The target is a DUF5615 domain-containing protein from a Chloroflexota bacterium.

Target sequence: MPLALLCDEHIDYDIIVGLVGQGIDAVSAQQIGLAATDDALILAEARRLGRVIYTGDDDYLLLNSSGILHPGIFYHHPLKYSIGQAIDAVATACQVLSAEEMANRVEFL

Starting minibinder sequence: SKAIDAMFEEAMEKGSEGSVQKAVNFAGKQMQKAAGSRSPEIKRIRMLMTETIKQIKNSMGKPDQLRVYLKLLRILLYKLLRAMA

The two are predicted to dock like this:
């Protein structure tokens, strides 16, 4: 099963639509009622839901370094990819990597 | 193995056409050895490797993107080798 994603609220919605169009189970924090929610609480909810976090926010890297357990973080700096390139890279990573491989790990895309 | 890792690390570090082609060719050879398999797992891994190789070719000249796909191809290659064992 491809990895399911919880996308940071700053991820372009067109990327989320494209990921879903490629068969990836991706939702935004906003879609599940976590807009303007503290990053630590978003991590806890991602863990409860078994969703890898997709973000460009350095605050998640700091939370990872603090030792907080999480289901995994896909990180890429904003503007690294066009929308289409981001969809392709993230979808490929979701298909290749397992939940076991991603647990408590940051994958830089 | 150490040889596979060294080959992929060189491709990721240099990004040169030669170093990348060496890694892609090695992965392609293993895919061909597995071509007759009826295993759904092996068929899926080979499909993903094919798509990842396309993305590697499309990412030449874009070092940060190329490294992502080379890393994913190496992961797929090890999954293939384990499934073939």
């Amino acid at each position: 099963m491809p990895l399911a994603l919880l996308c940071d609220e700053h991820i372009d919605y067109d990327i989320i639509v494209g990921l879903v169009g490629q068969g990836i189970d991706a939702v935004s924090a906003q879609q599940i009622g976590l807009a303007a929610t503290d990053d630590a609480l978003i991590l806890a909810e991602a863990r409860r839901l078994g969703r890898v976090i997709y973000t460009g926010d350095d605050d998640y890297l700091l939370l990872n370094s603090s030792g907080i357990l999480h289901p995994g973080i896909f990180y890429h700096h904003p503007l690294k990819y066009s929308i289409g390139q981001a969809i392709d890279a993230v979808a490929t990573a979701c298909q290749v990597l397992s939940a076991e491989e991603m647990a408590n790990r940051v994958e830089f895309l | 193995s150490k040889a596979i890792d060294a080959m992929f690390e060189e491709a990721m570090e240099k990004g040169s056409e030669g170093s990348v082609q060496k890694a892609v060719n090695f992965a392609g050879k293993q895919m061909q050895k597995a071509a007759g398999s009826r295993s759904p797992e092996i068929k899926r891994i080979r499909m993903l490797m094919t798509e990842t190789i396309k993305q590697i070719k499309n990412s030449m000249g874009k070092p940060d993107q190329l490294r992502v796909y080379l890393k994913l191809l190496r992961i797929l290659l090890y999954k293939l080798l384990r499934a073939m064992a």

Every structure and every effect on binding described here is a computer prediction, not a measurement.

## Trial 1

What happens when the starting binder takes Lys71→Glu and Leu76→Phe together?

The result is a large predicted loss. In the binder's fourth helix, Lys71 forms a salt bridge with the target's Glu107, and Leu76 rests against the target's Val96. The variant cannot be placed reliably on the target. Glutamate may repel Glu107, and phenylalanine may crowd Val96, but the two effects cannot be separated. The starting design remains the parent sequence.

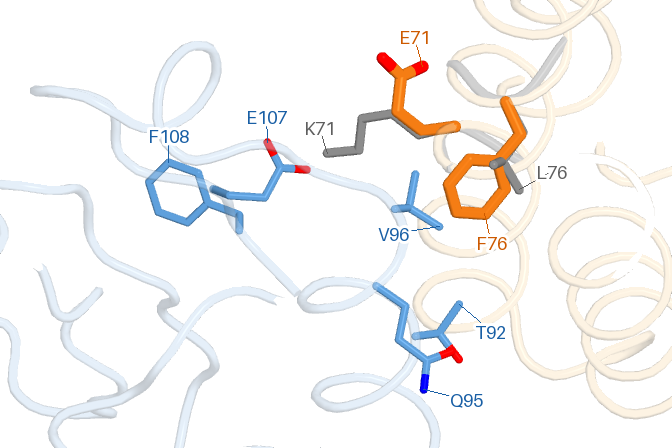
Lys71→Glu and Leu76→Phe overlaid on the parent's pose near target Val96 and Glu107, with old side chains gray, new ones orange and target residues blue. These views use one predicted model apiece and draw its polar contacts as dashes; some don't hold up in repeat predictions, and the text doesn't count them.

## Trial 2

How does the binder fare with Asp64→Arg in its fourth helix?

It is predicted to bind worse. Asp64 lies against the target's Lys80, an acid beside a base. The longer arginine also reaches the target's His77 and Tyr81, but brings a positive charge close to Lys80. Repulsion probably outweighs the added contact, and Asp64 stays.

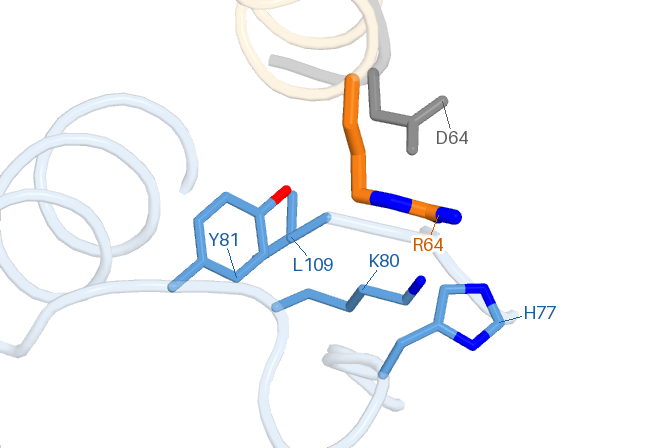
Asp64→Arg beside target His77, Lys80 and Tyr81.

## Trial 3

What does Lys79→Asn do, near the end of the same helix?

The modelled interaction gets much weaker. The binder's Lys79 makes a salt bridge with Glu101 on a target helix, and with asparagine there is no dependable bound structure. Being shorter and uncharged, asparagine presumably cannot replace that pairing. Lys79 is kept.

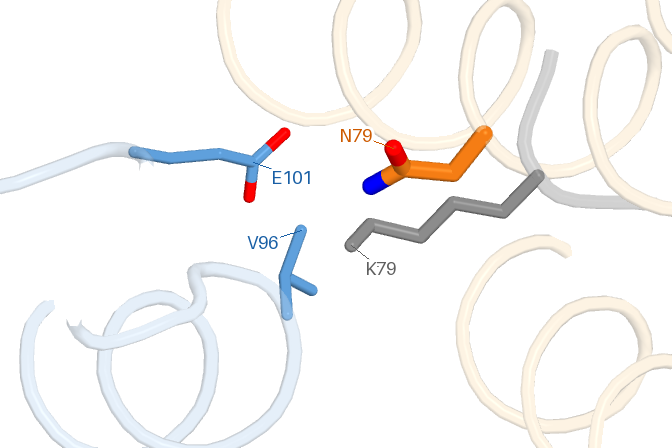
Lys79→Asn with target Val96 and Glu101.

## Trial 4

What is the effect of Leu48→Thr in the binder's third helix?

By the model, this variant is far less likely to bind. Leu48 leans on the target's Gln95, a reminder that a polar side chain also offers carbon atoms to pack against. The variant's placement is uncertain, but the smaller, more polar threonine may fail to cover that surface. The swap is dropped.

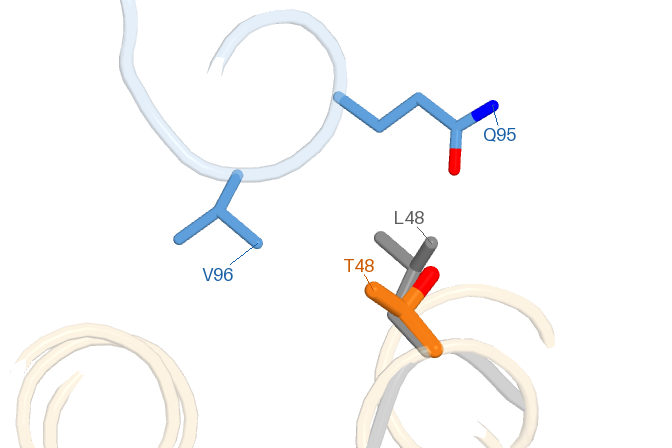
Leu48→Thr superimposed on the parent's pose, near target Gln95 and Val96.

## Trial 5

What comes of pairing Tyr69→Phe with Leu72→His in the fourth helix?

The pair gives a predicted loss. The binder's Tyr69 touches the target's Ala89 and Thr92 and hydrogen-bonds to the Ala89 backbone. Phenylalanine, lacking the hydroxyl, keeps only the packing against Ala89.

The binder's Leu72 covers a largely nonpolar target patch of Thr92, Ala93, Val96 and Leu97. Histidine retains Ala93 and Val96 and hydrogen-bonds to the target's Glu107, while the binder's Gln55 gains a hydrogen bond to Thr92. The new bonds apparently do not repay what is lost, and neither swap is kept.

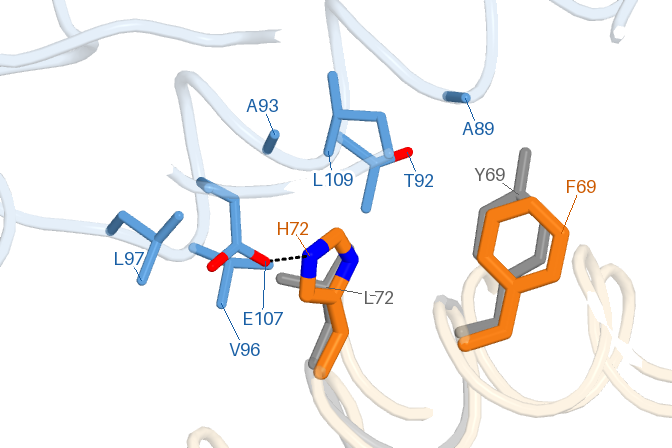
Tyr69→Phe and Leu72→His among target Ala89, Thr92, Ala93, Val96 and Glu107.

## Trial 6

And what does Leu72→His do alone?

This variant is expected to be a much weaker binder than the parent sequence. Histidine again bonds to the target's Glu107 and gives up Thr92 and Leu97, suggesting that nonpolar coverage matters more here than a hydrogen bond. The double swap fares less badly, so Tyr69→Phe seems to soften the damage, at least alongside His72. Leu72 stays.

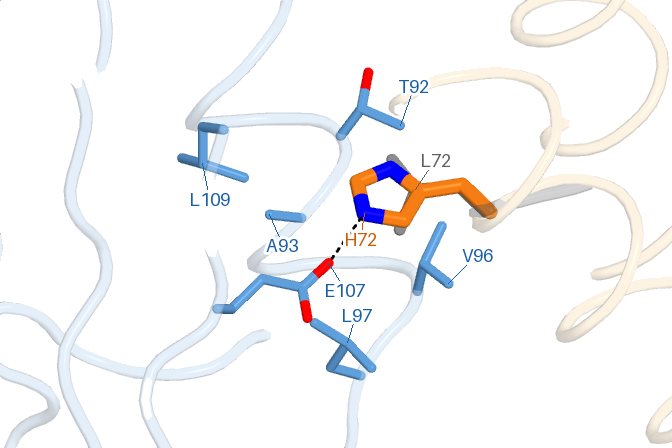
Leu72→His facing target Thr92, Ala93, Val96, Leu97 and Glu107.

## Trial 7

Where does Asp64→Lys leave the binder?

The modelled interaction gets weaker. Aspartate sits against the target's Lys80, whereas the new lysine only grazes it. As with arginine, a positive side chain seems poorly matched to this positive neighbour, and the parent sequence is unchanged.

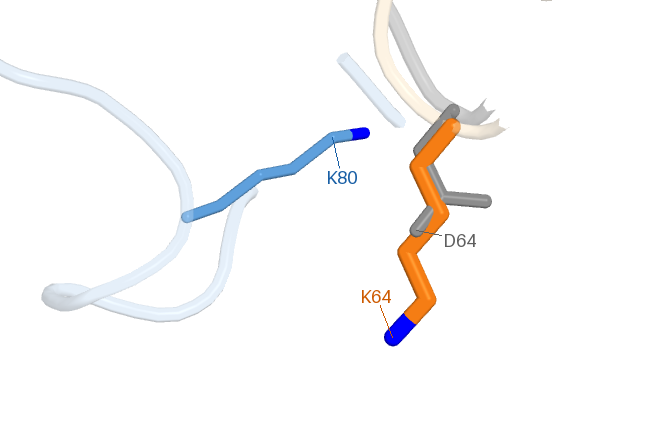
Asp64→Lys next to target Lys80.

## Trial 8

What if the third helix takes both Leu48→Phe and Gln55→Lys?

A large predicted loss follows. In the parent sequence, Leu48 meets the target's Gln95, and Gln55 just brushes the target's Asp88. Lysine might in principle pair with that aspartate, but no trustworthy complex emerges to show it. Either the bulkier ring or the added charge could be responsible, and both swaps are set aside.

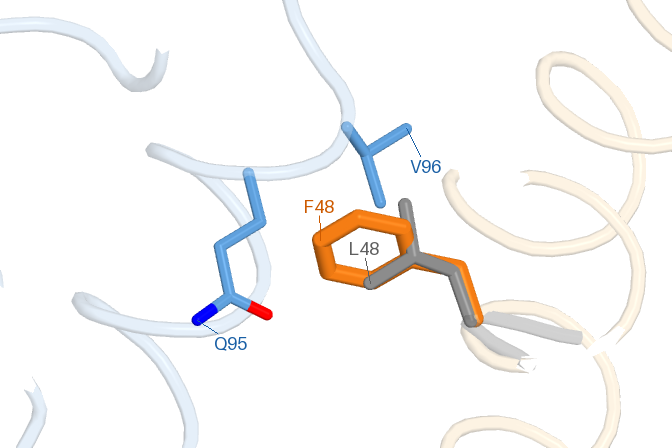
Leu48→Phe laid over the parent's pose, beside target Gln95 and Val96.

## Trial 9

How does Leu72→Phe compare with the parent sequence?

It brings a predicted gain. Phenylalanine lies against the target's Thr92, Ala93 and Val96, as leucine does, though it no longer meets Leu97. The contacts alone therefore do not explain the improvement. A broad, rigid, nonpolar ring may simply fit this face of the target helix more snugly. Phe72 joins the parent sequence.

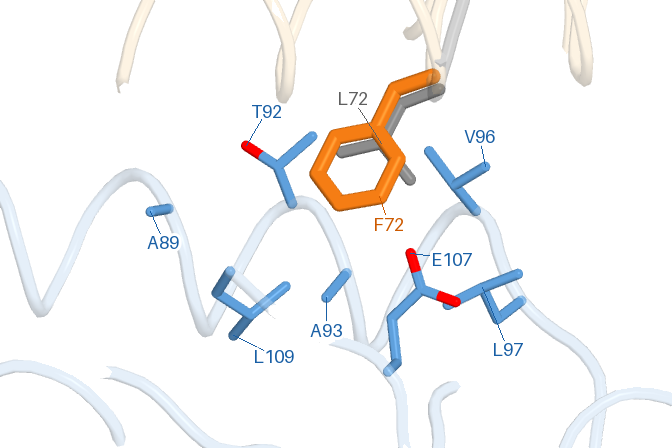
Leu72→Phe with target Thr92, Ala93, Val96 and Leu97.

## Trial 10

With Phe72 in place, what do Gln55→Glu and Asp64→Val do?

Together they make the design far less likely to bind, by the model. In this parent sequence, Gln55 rests on the target's Asp88, and Asp64 lightly touches the target's Lys80. The variant has no reliable binding arrangement. Glutamate would set one acid beside another, and valine would remove a charge complementary to Lys80, so either could contribute. Neither is carried forward.

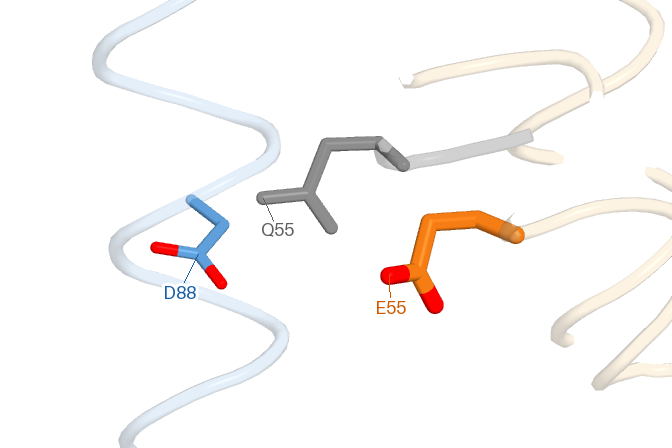
Gln55→Glu beside target Asp88.

## Trial 11

What follows from Phe72→Val?

The variant is predicted to bind much worse. The binder's Phe72 spans the target's Thr92, Ala93 and Val96, and with valine the model cannot settle on a complex. Valine is nonpolar but shorter than both leucine and phenylalanine, so this position appears to need reach as well as hydrophobicity. Phe72 stays.

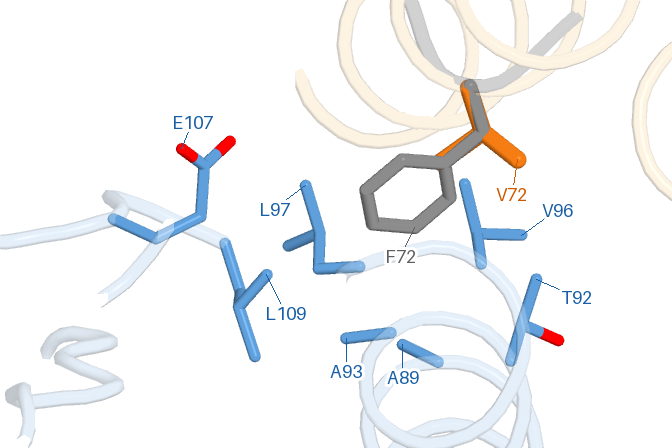
Phe72→Val overlaid on the parent's pose, near target Thr92, Ala93 and Val96.

## Trial 12

One turn further along the helix, how does Ile75→Met turn out?

The predicted loss is large. The binder's Ile75 presses on the target's Val96, alongside Phe72 and Leu76. Methionine is also nonpolar, but its contacts cannot be read with confidence. A compact, branched side chain may fit here in a way that a long, flexible one cannot. Ile75 is retained.

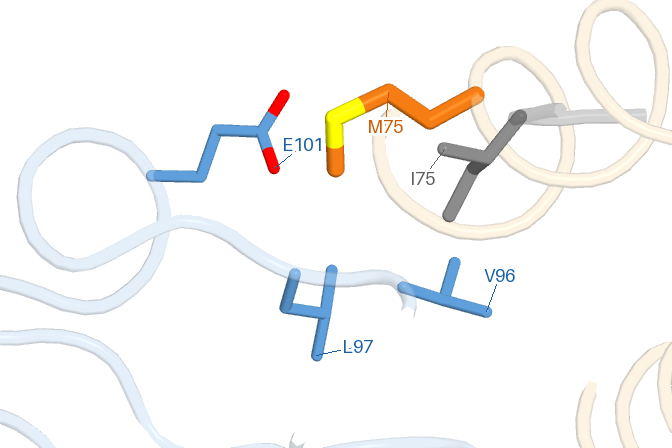
Ile75→Met with target Val96, Leu97 and Glu101.

## Trial 13

What about the neighbouring swaps Asp64→Glu and Gln65→Met?

Predicted binding is essentially unchanged. Glutamate keeps the negative charge and the glancing contact with the target's Lys80. The binder's Gln65 hydrogen-bonds to the Lys80 backbone and lies against the target's Tyr81. Methionine loses the bond, keeps Tyr81 and adds the target's Gln85, while the binder's Phe72 picks up the target's Leu109. These changes may cancel out, and the parent sequence stays as it is.

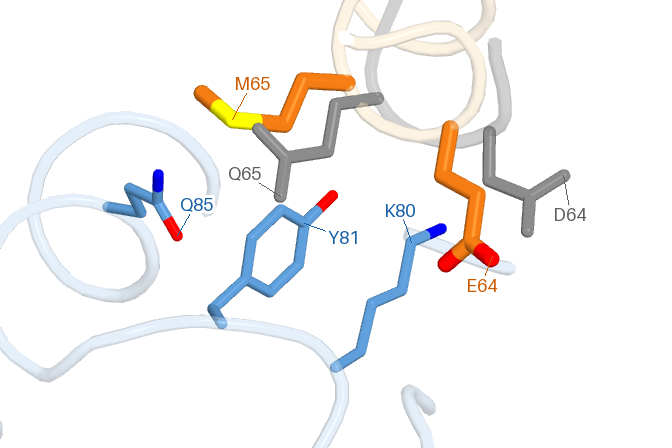
Asp64→Glu and Gln65→Met near target Lys80, Tyr81 and Gln85.

## Trial 14

How does the design respond to Val68→Lys in the fourth helix?

It is expected to be a far weaker binder. Val68 makes a hydrophobic contact with the target's Leu109. The variant yields no convincing complex, perhaps because lysine puts a charge against that nonpolar side chain, with the target's positive Lys80 also in the vicinity. Val68 is kept.

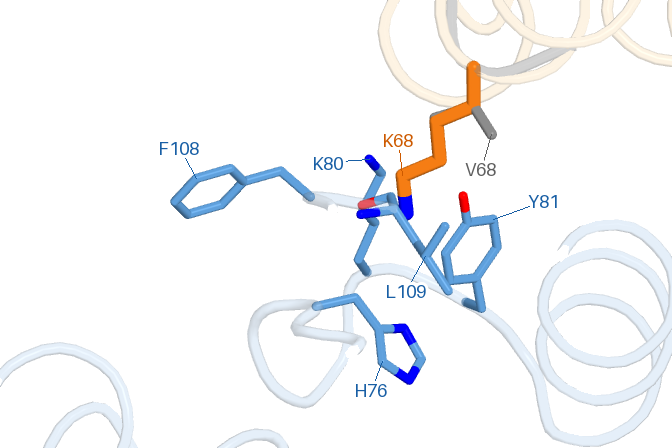
Val68→Lys placed on the parent's pose, among target Lys80, Tyr81, Phe108 and Leu109.

## Trial 15

What does the model make of Phe72→Gln?

The modelled interaction becomes much weaker. The ring that covers the target's Thr92, Ala93 and Val96 is gone, and the binder's position becomes uncertain. A polar amide is costly to withdraw from water and probably suits this patch poorly, in line with the histidine result. The swap is discarded.

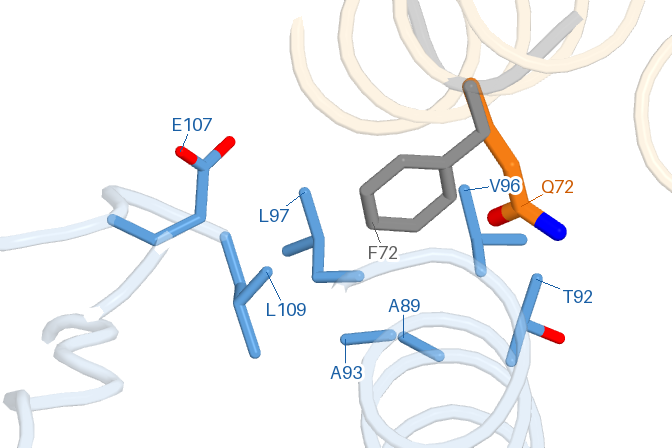
Phe72→Gln superimposed on the parent's pose, facing target Thr92, Ala93 and Val96.

## Trial 16

What happens when Arg44→Lys in the third helix accompanies Gln65→Leu in the fourth?

The design is predicted to bind better. Arg44 hydrogen-bonds to the backbone of the target's Gln95, whereas lysine only skims the target's Met1. Leu65 gives up glutamine's bond to the target's Lys80 backbone but nestles against both Tyr81 and Gln85, and the binder's Asp64 makes fuller contact with Lys80.

Better packing near Tyr81 may outweigh the lost hydrogen bonds, although neither swap is tested alone. Both enter the parent sequence.

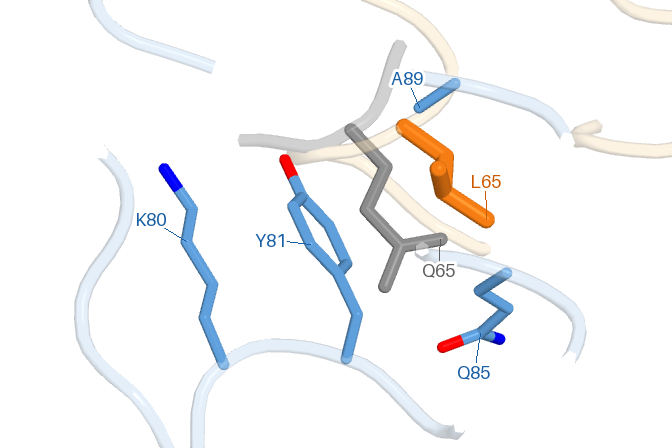
Gln65→Leu with target Lys80, Tyr81 and Gln85.

## Trial 17

On that background, what is the effect of Gln55→Leu?

By the model, the variant is more likely to bind. Gln55 makes only marginal contact with the target's Asp88, while leucine sits properly against it. The likely benefit is a closer fit to the carbon portion of that residue, with no charge pairing needed. Leu55 is carried forward.

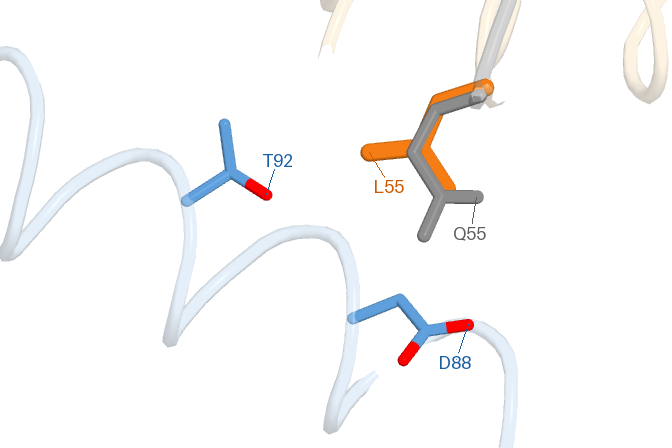
Gln55→Leu beside target Asp88 and Thr92.

## Trial 18

How does Leu55→Ile, a swap between isomers, fare?

It gives a predicted loss. Isoleucine loses leucine's contact with the target's Asp88 and scarcely reaches Thr92, although the binder's Phe72 gains contact with the target's Leu109. Isoleucine branches closer to the backbone, which probably puts the same bulk where it is less useful. Leu55 stays.

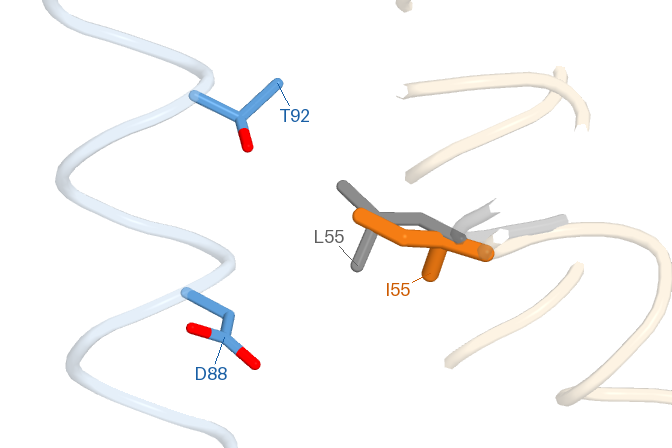
Leu55→Ile near target Asp88 and Thr92.

## The best design

Which sequence comes out on top?

The design from trial 17 does, and it is expected to be a much stronger binder than the start. It carries Arg44→Lys, Gln55→Leu, Gln65→Leu and Leu72→Phe, and its interface is modelled with confidence.

Final sequence: SKAIDAMFEEAMEKGSEGSVQKAVNFAGKQMQKAAGSRSPEIKKIRMLMTETIKLIKNSMGKPDLLRVYLKFLRILLYKLLRAMA

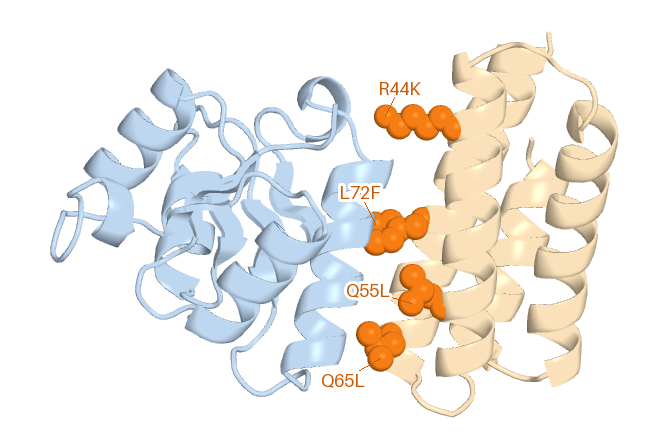
The whole final complex, with the target pale blue, the binder pale orange and the side chains that differ from the start as orange spheres.

## What the target wants

What do the predictions favor in a binder?

They favor a closely fitted nonpolar face on the binder's fourth helix. At its centre, position 72 covers the target's Thr92, Ala93 and Val96. Phenylalanine does best there, followed by leucine, while small or polar replacements do badly. Around it, the binder's Ile75 and Leu76 meet Val96, Val68 meets the target's Leu109, and Tyr69 packs against the target helix and bonds to its Ala89 backbone.

They also favor complementary charges beside that face: binder Lys79 with target Glu101, binder Lys71 with target Glu107, and an acid at binder position 64 near target Lys80. In the final model, Lys79 and Lys71 also hydrogen-bond to the target backbone, at Val96 and Phe108 respectively. Leucine suits the flanking binder positions, with 48 against the target's Gln95, 55 against Asp88, and 65 against Tyr81 and Gln85. The evidence for positions 65, 69, 71 and 76 is less direct, since they change only in paired swaps.

The predictions argue against a positive charge at binder position 64 or 68, a short neutral side chain at 79, and a small polar one at 48. They also caution against trading nonpolar coverage at 72 for a hydrogen bond, and against treating hydrophobic residues as interchangeable: methionine at 75 and isoleucine at 55 look like conservative choices, yet both weaken the modelled interaction.